# Substitutions in an antibody Fv against a Cro/CI family regulator

The target was a Cro/CI family transcriptional regulator, a member of a group of DNA-binding proteins.

Target sequence: MGLLEYIRPMTSEQLEAFAFGCGTTPGQIKQVAYGRRASAELAIRIDIASGAAVTCEDIRPDVDWGYLRNSNDSNKAA

Starting Fv: VH: QVQLVQSGAEVKKPGSSVKVSCKASGGNIDKDYFHWVRQAPGQGLEWIGRIRFSNDKTNYNQKFKGRATITADKSTSTAYMELSSLRSEDTAVYYCARTLVLLGPFLSYWGQGTLVTVSS VL: QIQLTQSPSSLSASVGDRVTITCSASSSLLAIYWYQQKPGKAPKAWIYYGKNLDSGVPSRFSGSGSGTDYTLTISSLQPEDFATYYCQQFYSGSMTFGGGTKVEIK

Co-folded model of the target and the binder:
Amino acid sequence: MGLLEYIRPMTSEQLEAFAFGCGTTPGQIKQVAYGRRASAELAIRIDIASGAAVTCEDIRPDVDWGYLRNSNDSNKAA
Amino acid sequence: QVQLVQSGAEVKKPGSSVKVSCKASGGNIDKDYFHWVRQAPGQGLEWIGRIRFSNDKTNYNQKFKGRATITADKSTSTAYMELSSLRSEDTAVYYCARTLVLLGPFLSYWGQGTLVTVSS
Amino acid sequence: QIQLTQSPSSLSASVGDRVTITCSASSSLLAIYWYQQKPGKAPKAWIYYGKNLDSGVPSRFSGSGSGTDYTLTISSLQPEDFATYYCQQFYSGSMTFGGGTKVEIK
Repeated sequence: MGLLEYIRPMTSEQLEAFAFGCGTTPGQIKQVAYGRRASAELAIRIDIASGAAVTCEDIRPDVDWGYLRNSNDSNKAA
Repeated sequence: QVQLVQSGAEVKKPGSSVKVSCKASGGNIDKDYFHWVRQAPGQGLEWIGRIRFSNDKTNYNQKFKGRATITADKSTSTAYMELSSLRSEDTAVYYCARTLVLLGPFLSYWGQGTLVTVSS
Repeated sequence: QIQLTQSPSSLSASVGDRVTITCSASSSLLAIYWYQQKPGKAPKAWIYYGKNLDSGVPSRFSGSGSGTDYTLTISSLQPEDFATYYCQQFYSGSMTFGGGTKVEIK
């Protein structure tokens, strides 16, 4: 699901809480939702804080997340 | 407003399977995750897995992968958890819980629980 | 899989006491979530994103922490606060709970 769709029904208080959970500001979340490019790190934080409702693949489809997941043997042990 | 109603208690023999249901009412469930969490007598909470109604995407606790199957029926707004090859240590209260998609992985609403007793 | 260790596992306290419960993670987290459970009942959603009180949670509760160390504090314990408290995290499609902290009357 897209980030804009995810945050659109939020109250100001819910958006502040979500942005805090992502380690960022409501303004930054809104900018990314409207198309500003997020860092890969922020994309990961959004994935985690949304419970994967909005994935890092949704935010940064240009990043080869599959390559990153398969290059670390410790991920297979988790 | 939001309610989760689970199926009734079950008594099962070792080696059998159980399927617990969780019917949701209130709100739009399509994009929400439904989680299954169990609690053995006198013990803590143990996550089993989750499903997203919109796309049937599942994630499982590795401990239960191969024995637990979580499904959803969108037409009845019902999630299911089936646990196979039951053992006495599977005796627990099985909860369904629902995230409101807006609060990430926060389990905002919980069903009343379903006691599953596994005894010979 | 990220492990959550709660301390203490149980405690006894009197009404009016300040109570602090800790939750330590095996890896750095962005946030954790707290739940309250009374005997014979389902858990209740309590605190989200580490510090935000769910609707209806009394203001005497607070959450804090970052990285690997998080706390839940009750500033002045009330009779209805005697319960077990669980922390929870979510990372990479996997959820874990802490072992719980039982708060009992002294």

The modelled site comprised an N-terminal patch around M1, Y6, P9 and M10, a helical face from E13 to G21, and a helical stretch from R45 to S50 leading into the G51–A53 loop. Antibody residues are labelled heavy or light and numbered sequentially along each chain; unlabelled residues belong to the target. All structures and outcomes were predicted, and none was measured. Each variant was compared with the reference, the best design up to that point.

## Heavy R50->Y + light K51->I + light Y91->K

In the starting design, heavy R50 hydrogen-bonded to the G51 backbone, light K51 lay against F20, and light Y91 against I48. Replacing all three sent computed binding sharply down. No reliable pose emerged, so the loss could not be traced to a particular contact.

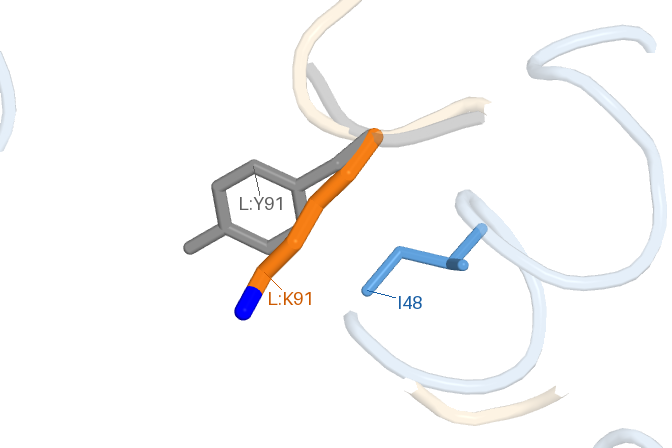
Light Y91->K near target I48, overlaid on the earlier pose, with the old side chain gray, the new one orange and the target blue. These views use one predicted model apiece and draw its polar contacts as dashes; the text goes by what most predictions agree on, which may be fewer bonds.

## Heavy Y33->F

Heavy Y33, in CDR-H1, formed a hydrogen bond with the A52 backbone. Without its hydroxyl, computed binding went up, and the variant became the reference. The phenylalanine rested on A53, suggesting that a nonpolar contact suited this spot better than a polar group that must shed water to bond.

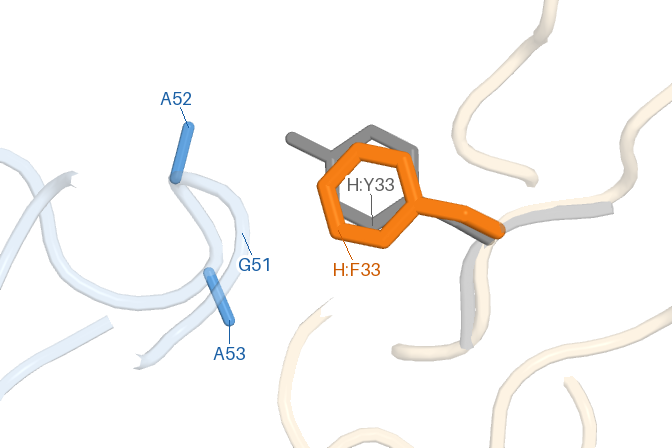
Heavy Y33->F beside target G51, A52 and A53.

## Heavy P105->L + light Y91->I

Heavy P105 sat against G51, and light Y91 against I48. Computed binding went down steeply with this pair. Both new residues kept the same partners, so the contacts did not explain the drop; proline's rigidity or tyrosine's broad ring may have mattered.

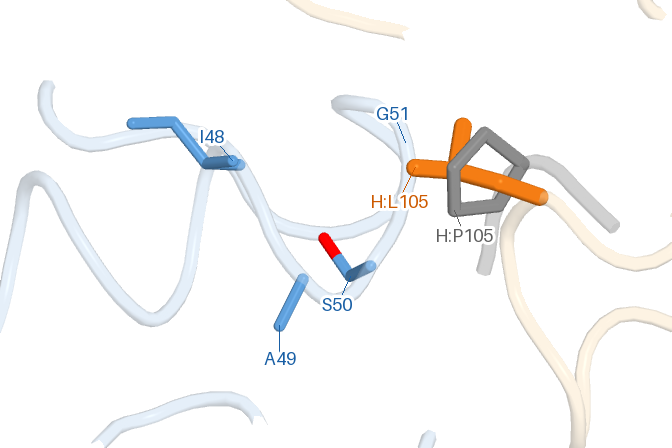
Heavy P105->L with target I48 through G51.

## Light N52->D

Light N52, in CDR-L2, only grazed A17. Aspartate drove computed binding far down, although the contact remained equally faint. One plausible cause was repulsion between the new negative charge and E16, the acidic neighbour of A17.

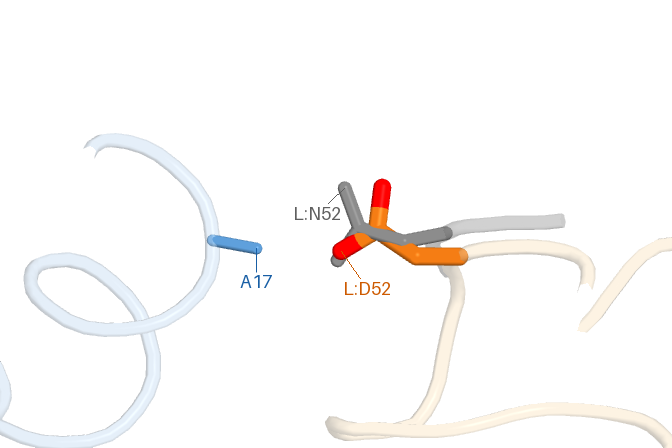
Light N52->D near target A17.

## Light L30->M + light Y49->V

Light L30 touched G21, C22, R45 and I48, while light Y49 covered A17, F18, G21 and A49 and hydrogen-bonded to the A49 backbone. Computed binding went down. The methionine retained only G21 and the valine only A17; light K51 also left F20, although heavy L103 gained Q14. Thinner packing across the two helices probably caused the loss, with neither substitution isolated.

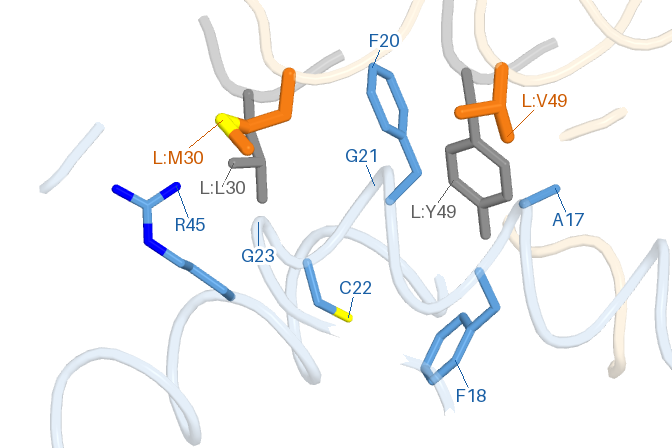
Light L30->M + light Y49->V around target A17, F18, G21 and R45.

## Heavy G104->S

Heavy G104, in CDR-H3, bonded to Y6 through its backbone. Adding a serine side chain brought computed binding down. The residue now hydrogen-bonded to the S50 backbone instead, an exchange that may not have repaid the loss of glycine's compactness and flexibility.

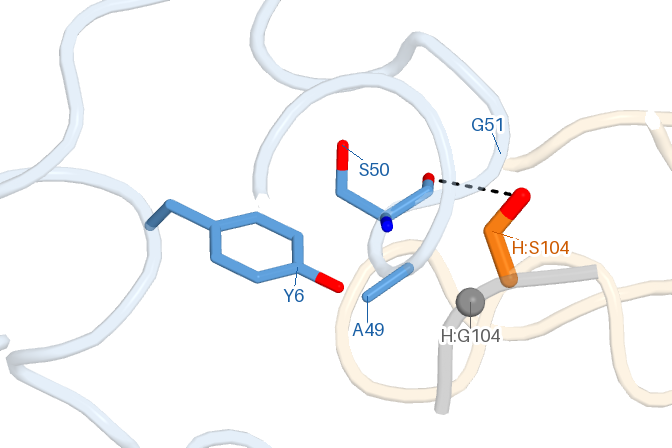
Heavy G104->S among target Y6, A49, S50 and G51.

## Heavy F33->M + heavy R52->Y + light Y91->L

Heavy F33 and heavy R52 both contacted A53, the arginine also bonding to its backbone, and light Y91 met I48. This variant took computed binding down by a wide margin. It could not be placed confidently on the target, leaving the role of each substitution unresolved.

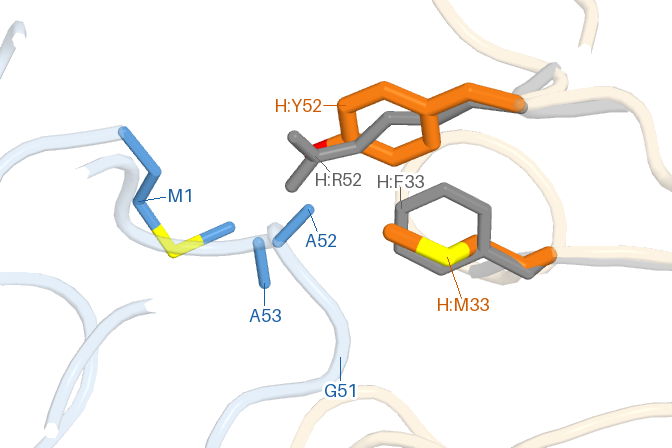
Heavy F33->M + heavy R52->Y with target M1, G51, A52 and A53.

## Light M95->V

Light M95, in CDR-L3, had no consistent contact with the target. Computed binding went up with valine, which was carried forward. The valine also made no stable contact, but light F90 gained packing against I48. The shorter, branched side chain may have helped indirectly by positioning the loop.

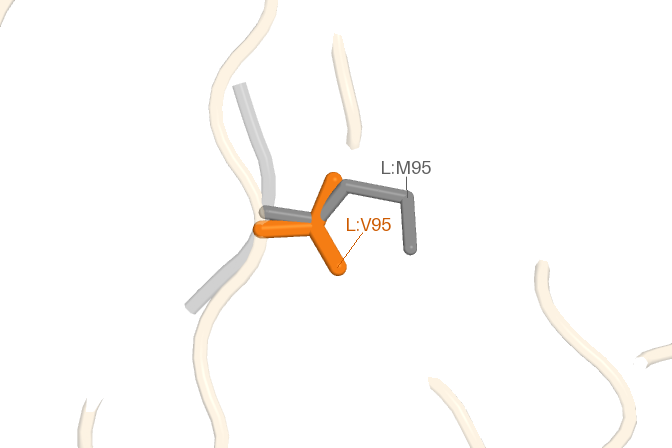
Light M95->V, with no target residue close enough to show.

## Heavy L102->P + light L30->T

Heavy L102 lay across Y6, P9 and M10, and light L30 against R45 and I48. Computed binding hardly moved, and the reference was retained. Proline kept those partners and added a backbone hydrogen bond to Y6, whereas threonine only skimmed the target. Heavy V101 gained M1 and light Y48 gained A17, so gains and losses may have cancelled.

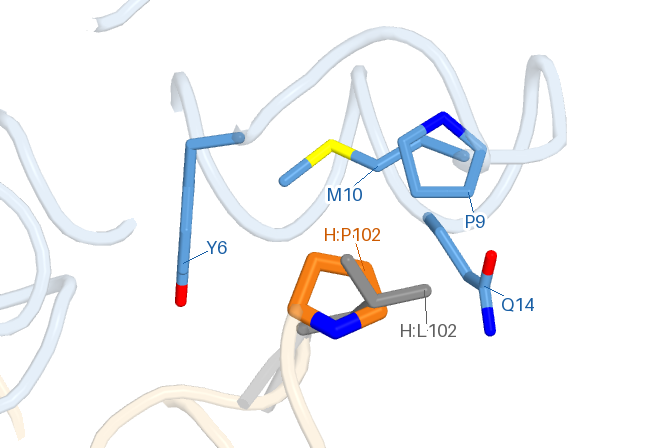
Heavy L102->P near target Y6, P9, M10 and Q14.

## Heavy L102->F

The same leucine, on Y6, P9 and M10, was changed alone to phenylalanine. Computed binding stayed about level, and the substitution was not kept. The ring met the same residues, and light Y48 gained A17. This patch appeared to accept several hydrophobic shapes.

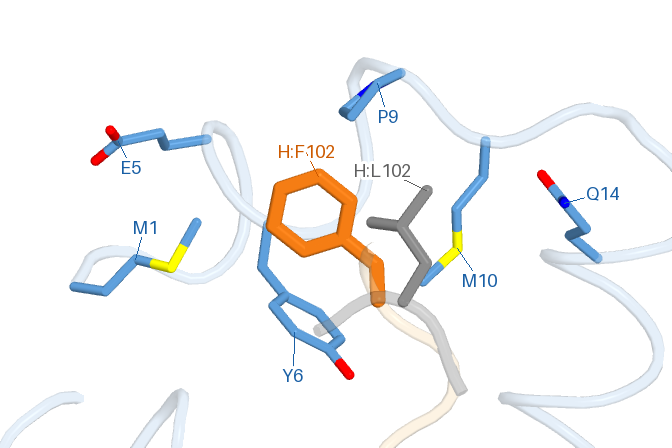
Heavy L102->F with target residues including Y6, P9 and M10.

## Heavy R52->F + heavy G104->F

Heavy R52 held A53 by packing and a hydrogen bond to its backbone; heavy G104 now only brushed Y6 and A49 through G51. With two phenylalanines, computed binding went down markedly. Heavy F52 touched A53 without the bond, heavy F104 pressed on S50 and G51, and the pose shifted. New contacts formed at G51 and A52, but heavy R50 and heavy V101 lost their hydrogen bonds. The added bulk may have displaced the antibody.

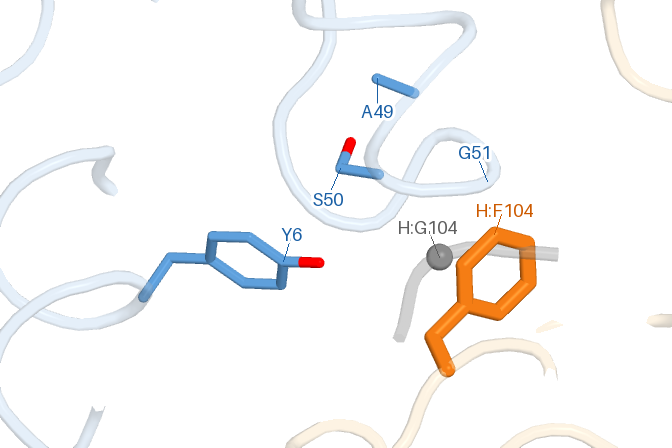
Heavy G104->F beside target Y6, A49, S50 and G51.

## Heavy R50->K + light Y33->H + light Y48->H

Heavy R50 bonded to the G51 backbone, while light Y33 and the framework residue light Y48 made glancing contact with A49 and A17, respectively. Computed binding went far down. Lysine preserved the bond, light H33 had no stable contact, and light H48 still grazed A17. Light F90 lost G51, though contacts with Y6 and A17 appeared elsewhere. These modest changes did not account for so large a drop.

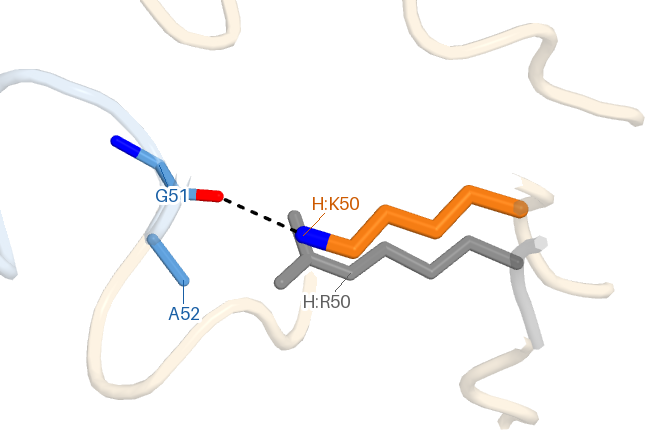
Heavy R50->K near target G51 and A52.

## Heavy V101->W + heavy G104->N + light Y33->M

Heavy V101 engaged Y6 through packing and a backbone hydrogen bond; heavy G104 and light Y33 lay loosely near A49. Together, the substitutions pushed computed binding strongly down. Tryptophan kept the Y6 contacts, asparagine bonded to the S50 and G51 backbones, and methionine found no steady partner. Heavy F33 and heavy R52 both lost A53, suggesting that the new bonds came at the expense of the existing hold on that loop.

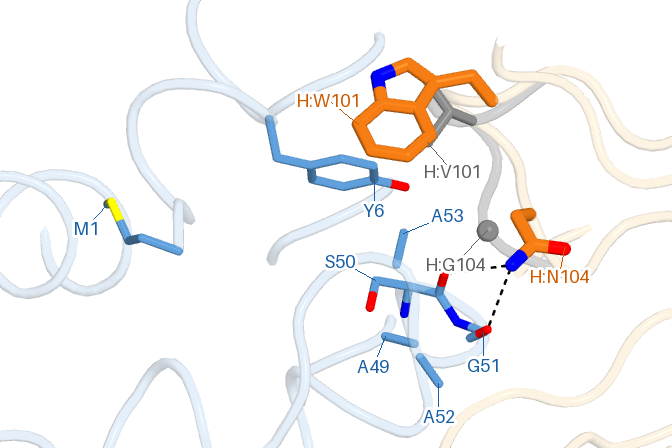
Heavy V101->W + heavy G104->N around target Y6, S50, G51 and A53.

## Light G50->T + light N52->F

Light G50 had no regular target partner, and light N52 scarcely reached A17. Computed binding went up, and both substitutions entered the reference. Threonine lightly touched F20, while phenylalanine settled against A17 and F20. Covering this nonpolar helical surface was the likely benefit, although neither change was tested alone.

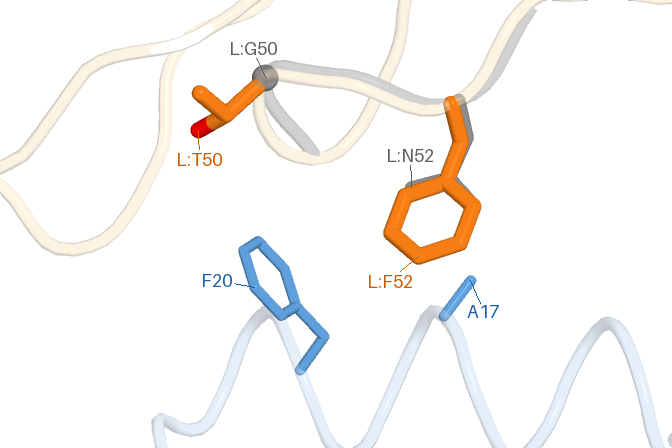
Light G50->T + light N52->F beside target A17 and F20.

## Heavy G104->L

Heavy G104 still made only marginal contact with Y6 and A49 through G51. Leucine sent computed binding down, despite packing against S50 and A53 while light Y48 gained A17. As with serine, the position seemed to accommodate a side chain poorly.

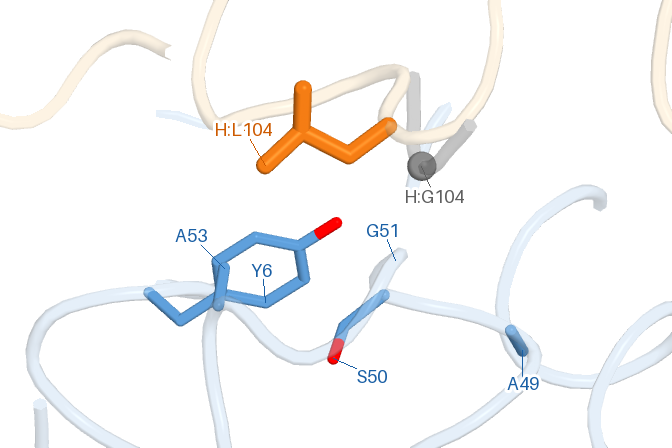
Heavy G104->L near target Y6, S50, G51 and A53.

## Heavy L103->I

Heavy L103 made slight contact with Y6. Its isomer left computed binding essentially unchanged and was not adopted. Isoleucine touched Y6 just as lightly, so the altered branching probably had little to act on.

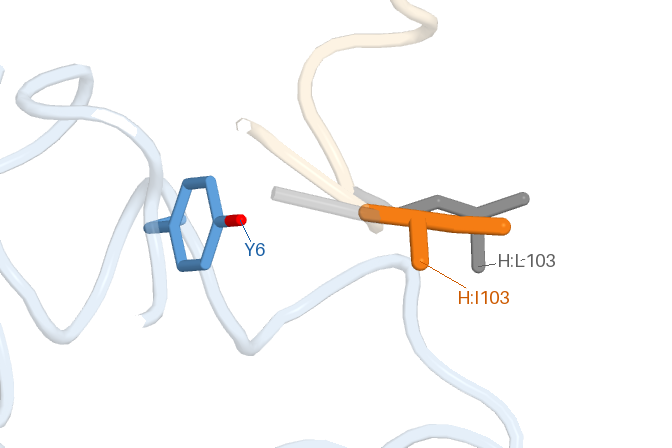
Heavy L103->I near target Y6.

## Light Y49->P

Light Y49 spanned A17, F18, G21 and A49, with a hydrogen bond to the A49 backbone. Computed binding went down with proline, which reached only A17. Other residues gained contacts with Q14, E16 and F20, but these apparently could not replace a ring bridging two helices.

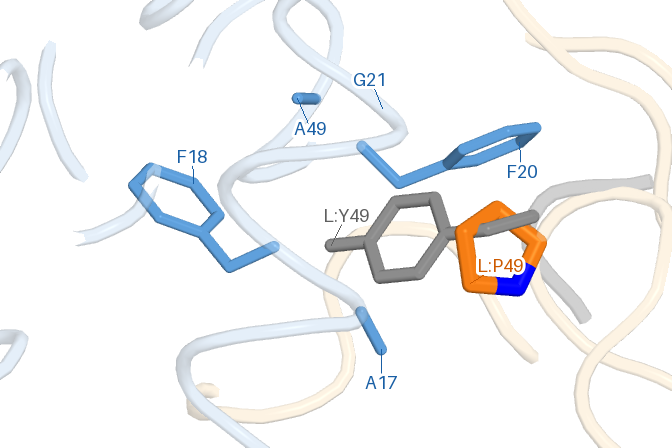
Light Y49->P with target A17, F18, F20, G21 and A49.

## Heavy V101->F + heavy L102->Y + light F90->Y

Heavy V101 contacted Y6, heavy L102 covered Y6, P9 and M10, and light F90 met I48 and G51. Computed binding went up, making this variant the reference. Those contacts persisted, while heavy F101 extended to M1 and P9 and heavy Y102 added a backbone hydrogen bond to Y6. Packing also appeared elsewhere at Q14, E16 and A17. Broader coverage of the N-terminal patch may have helped, but the gain belonged to the three substitutions jointly.

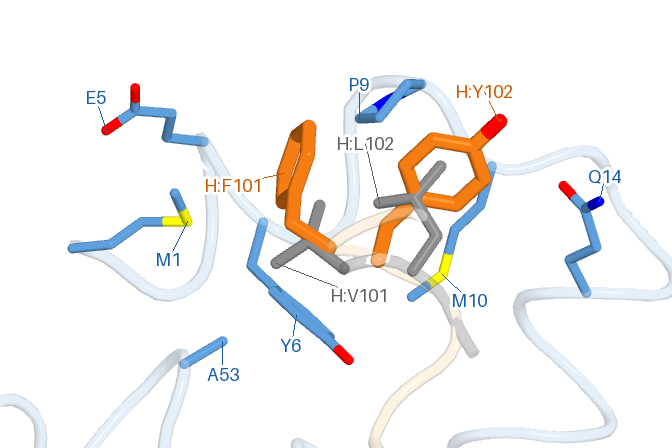
Heavy V101->F + heavy L102->Y around target M1, Y6, P9 and M10.

## The resulting design and what the target favored

The best design combined heavy Y33->F + heavy V101->F + heavy L102->Y + light G50->T + light N52->F + light F90->Y + light M95->V. Its computed binding was far above that of the start, and its interface was predicted with confidence.

Final Fv: VH: QVQLVQSGAEVKKPGSSVKVSCKASGGNIDKDFFHWVRQAPGQGLEWIGRIRFSNDKTNYNQKFKGRATITADKSTSTAYMELSSLRSEDTAVYYCARTLFYLGPFLSYWGQGTLVTVSS VL: QIQLTQSPSSLSASVGDRVTITCSASSSLLAIYWYQQKPGKAPKAWIYYTKFLDSGVPSRFSGSGSGTDYTLTISSLQPEDFATYYCQQYYSGSVTFGGGTKVEIK

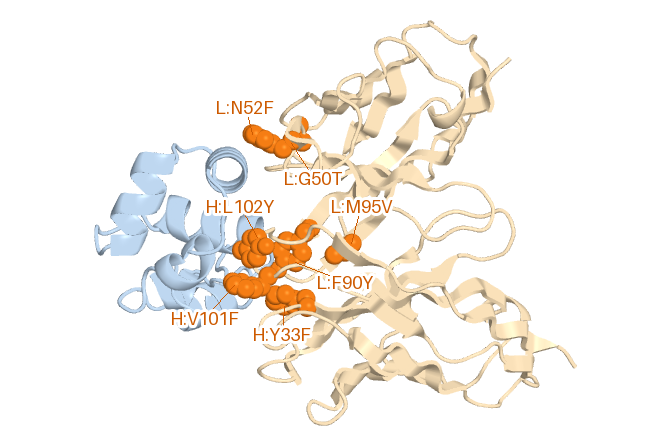
The final complex, with the target pale blue, the antibody pale orange and the substituted side chains as orange spheres.

At the N-terminal patch, the predictions favored hydrophobic or aromatic side chains at heavy 101 and 102, with backbone hydrogen bonds to Y6. Heavy 102 tolerated several shapes, and heavy 103 accepted leucine or isoleucine. Heavy K31 supplied a salt bridge to E5 but was never varied.

On the helices, they favored tyrosine at light 49 and phenylalanine at light 52, the latter paired with threonine at light 50. Light L30, light Y90 and light Y91 covered I48, and valine was preferred to methionine at light 95, outside the contact surface. At the G51–A53 loop, the preferred arrangement was phenylalanine at heavy 33, glycine and proline at heavy 104 and 105, and arginines at heavy 50 and 52 bonding to the target backbone.

The predictions argued most directly against aspartate at light 52, losing the ring at light 49, and adding a side chain at heavy 104, even one that made new contacts. Every variant replacing heavy R50, heavy R52, heavy P105, light Y33 or light Y91 also fared much worse, which favored keeping them, although each was changed only alongside other residues.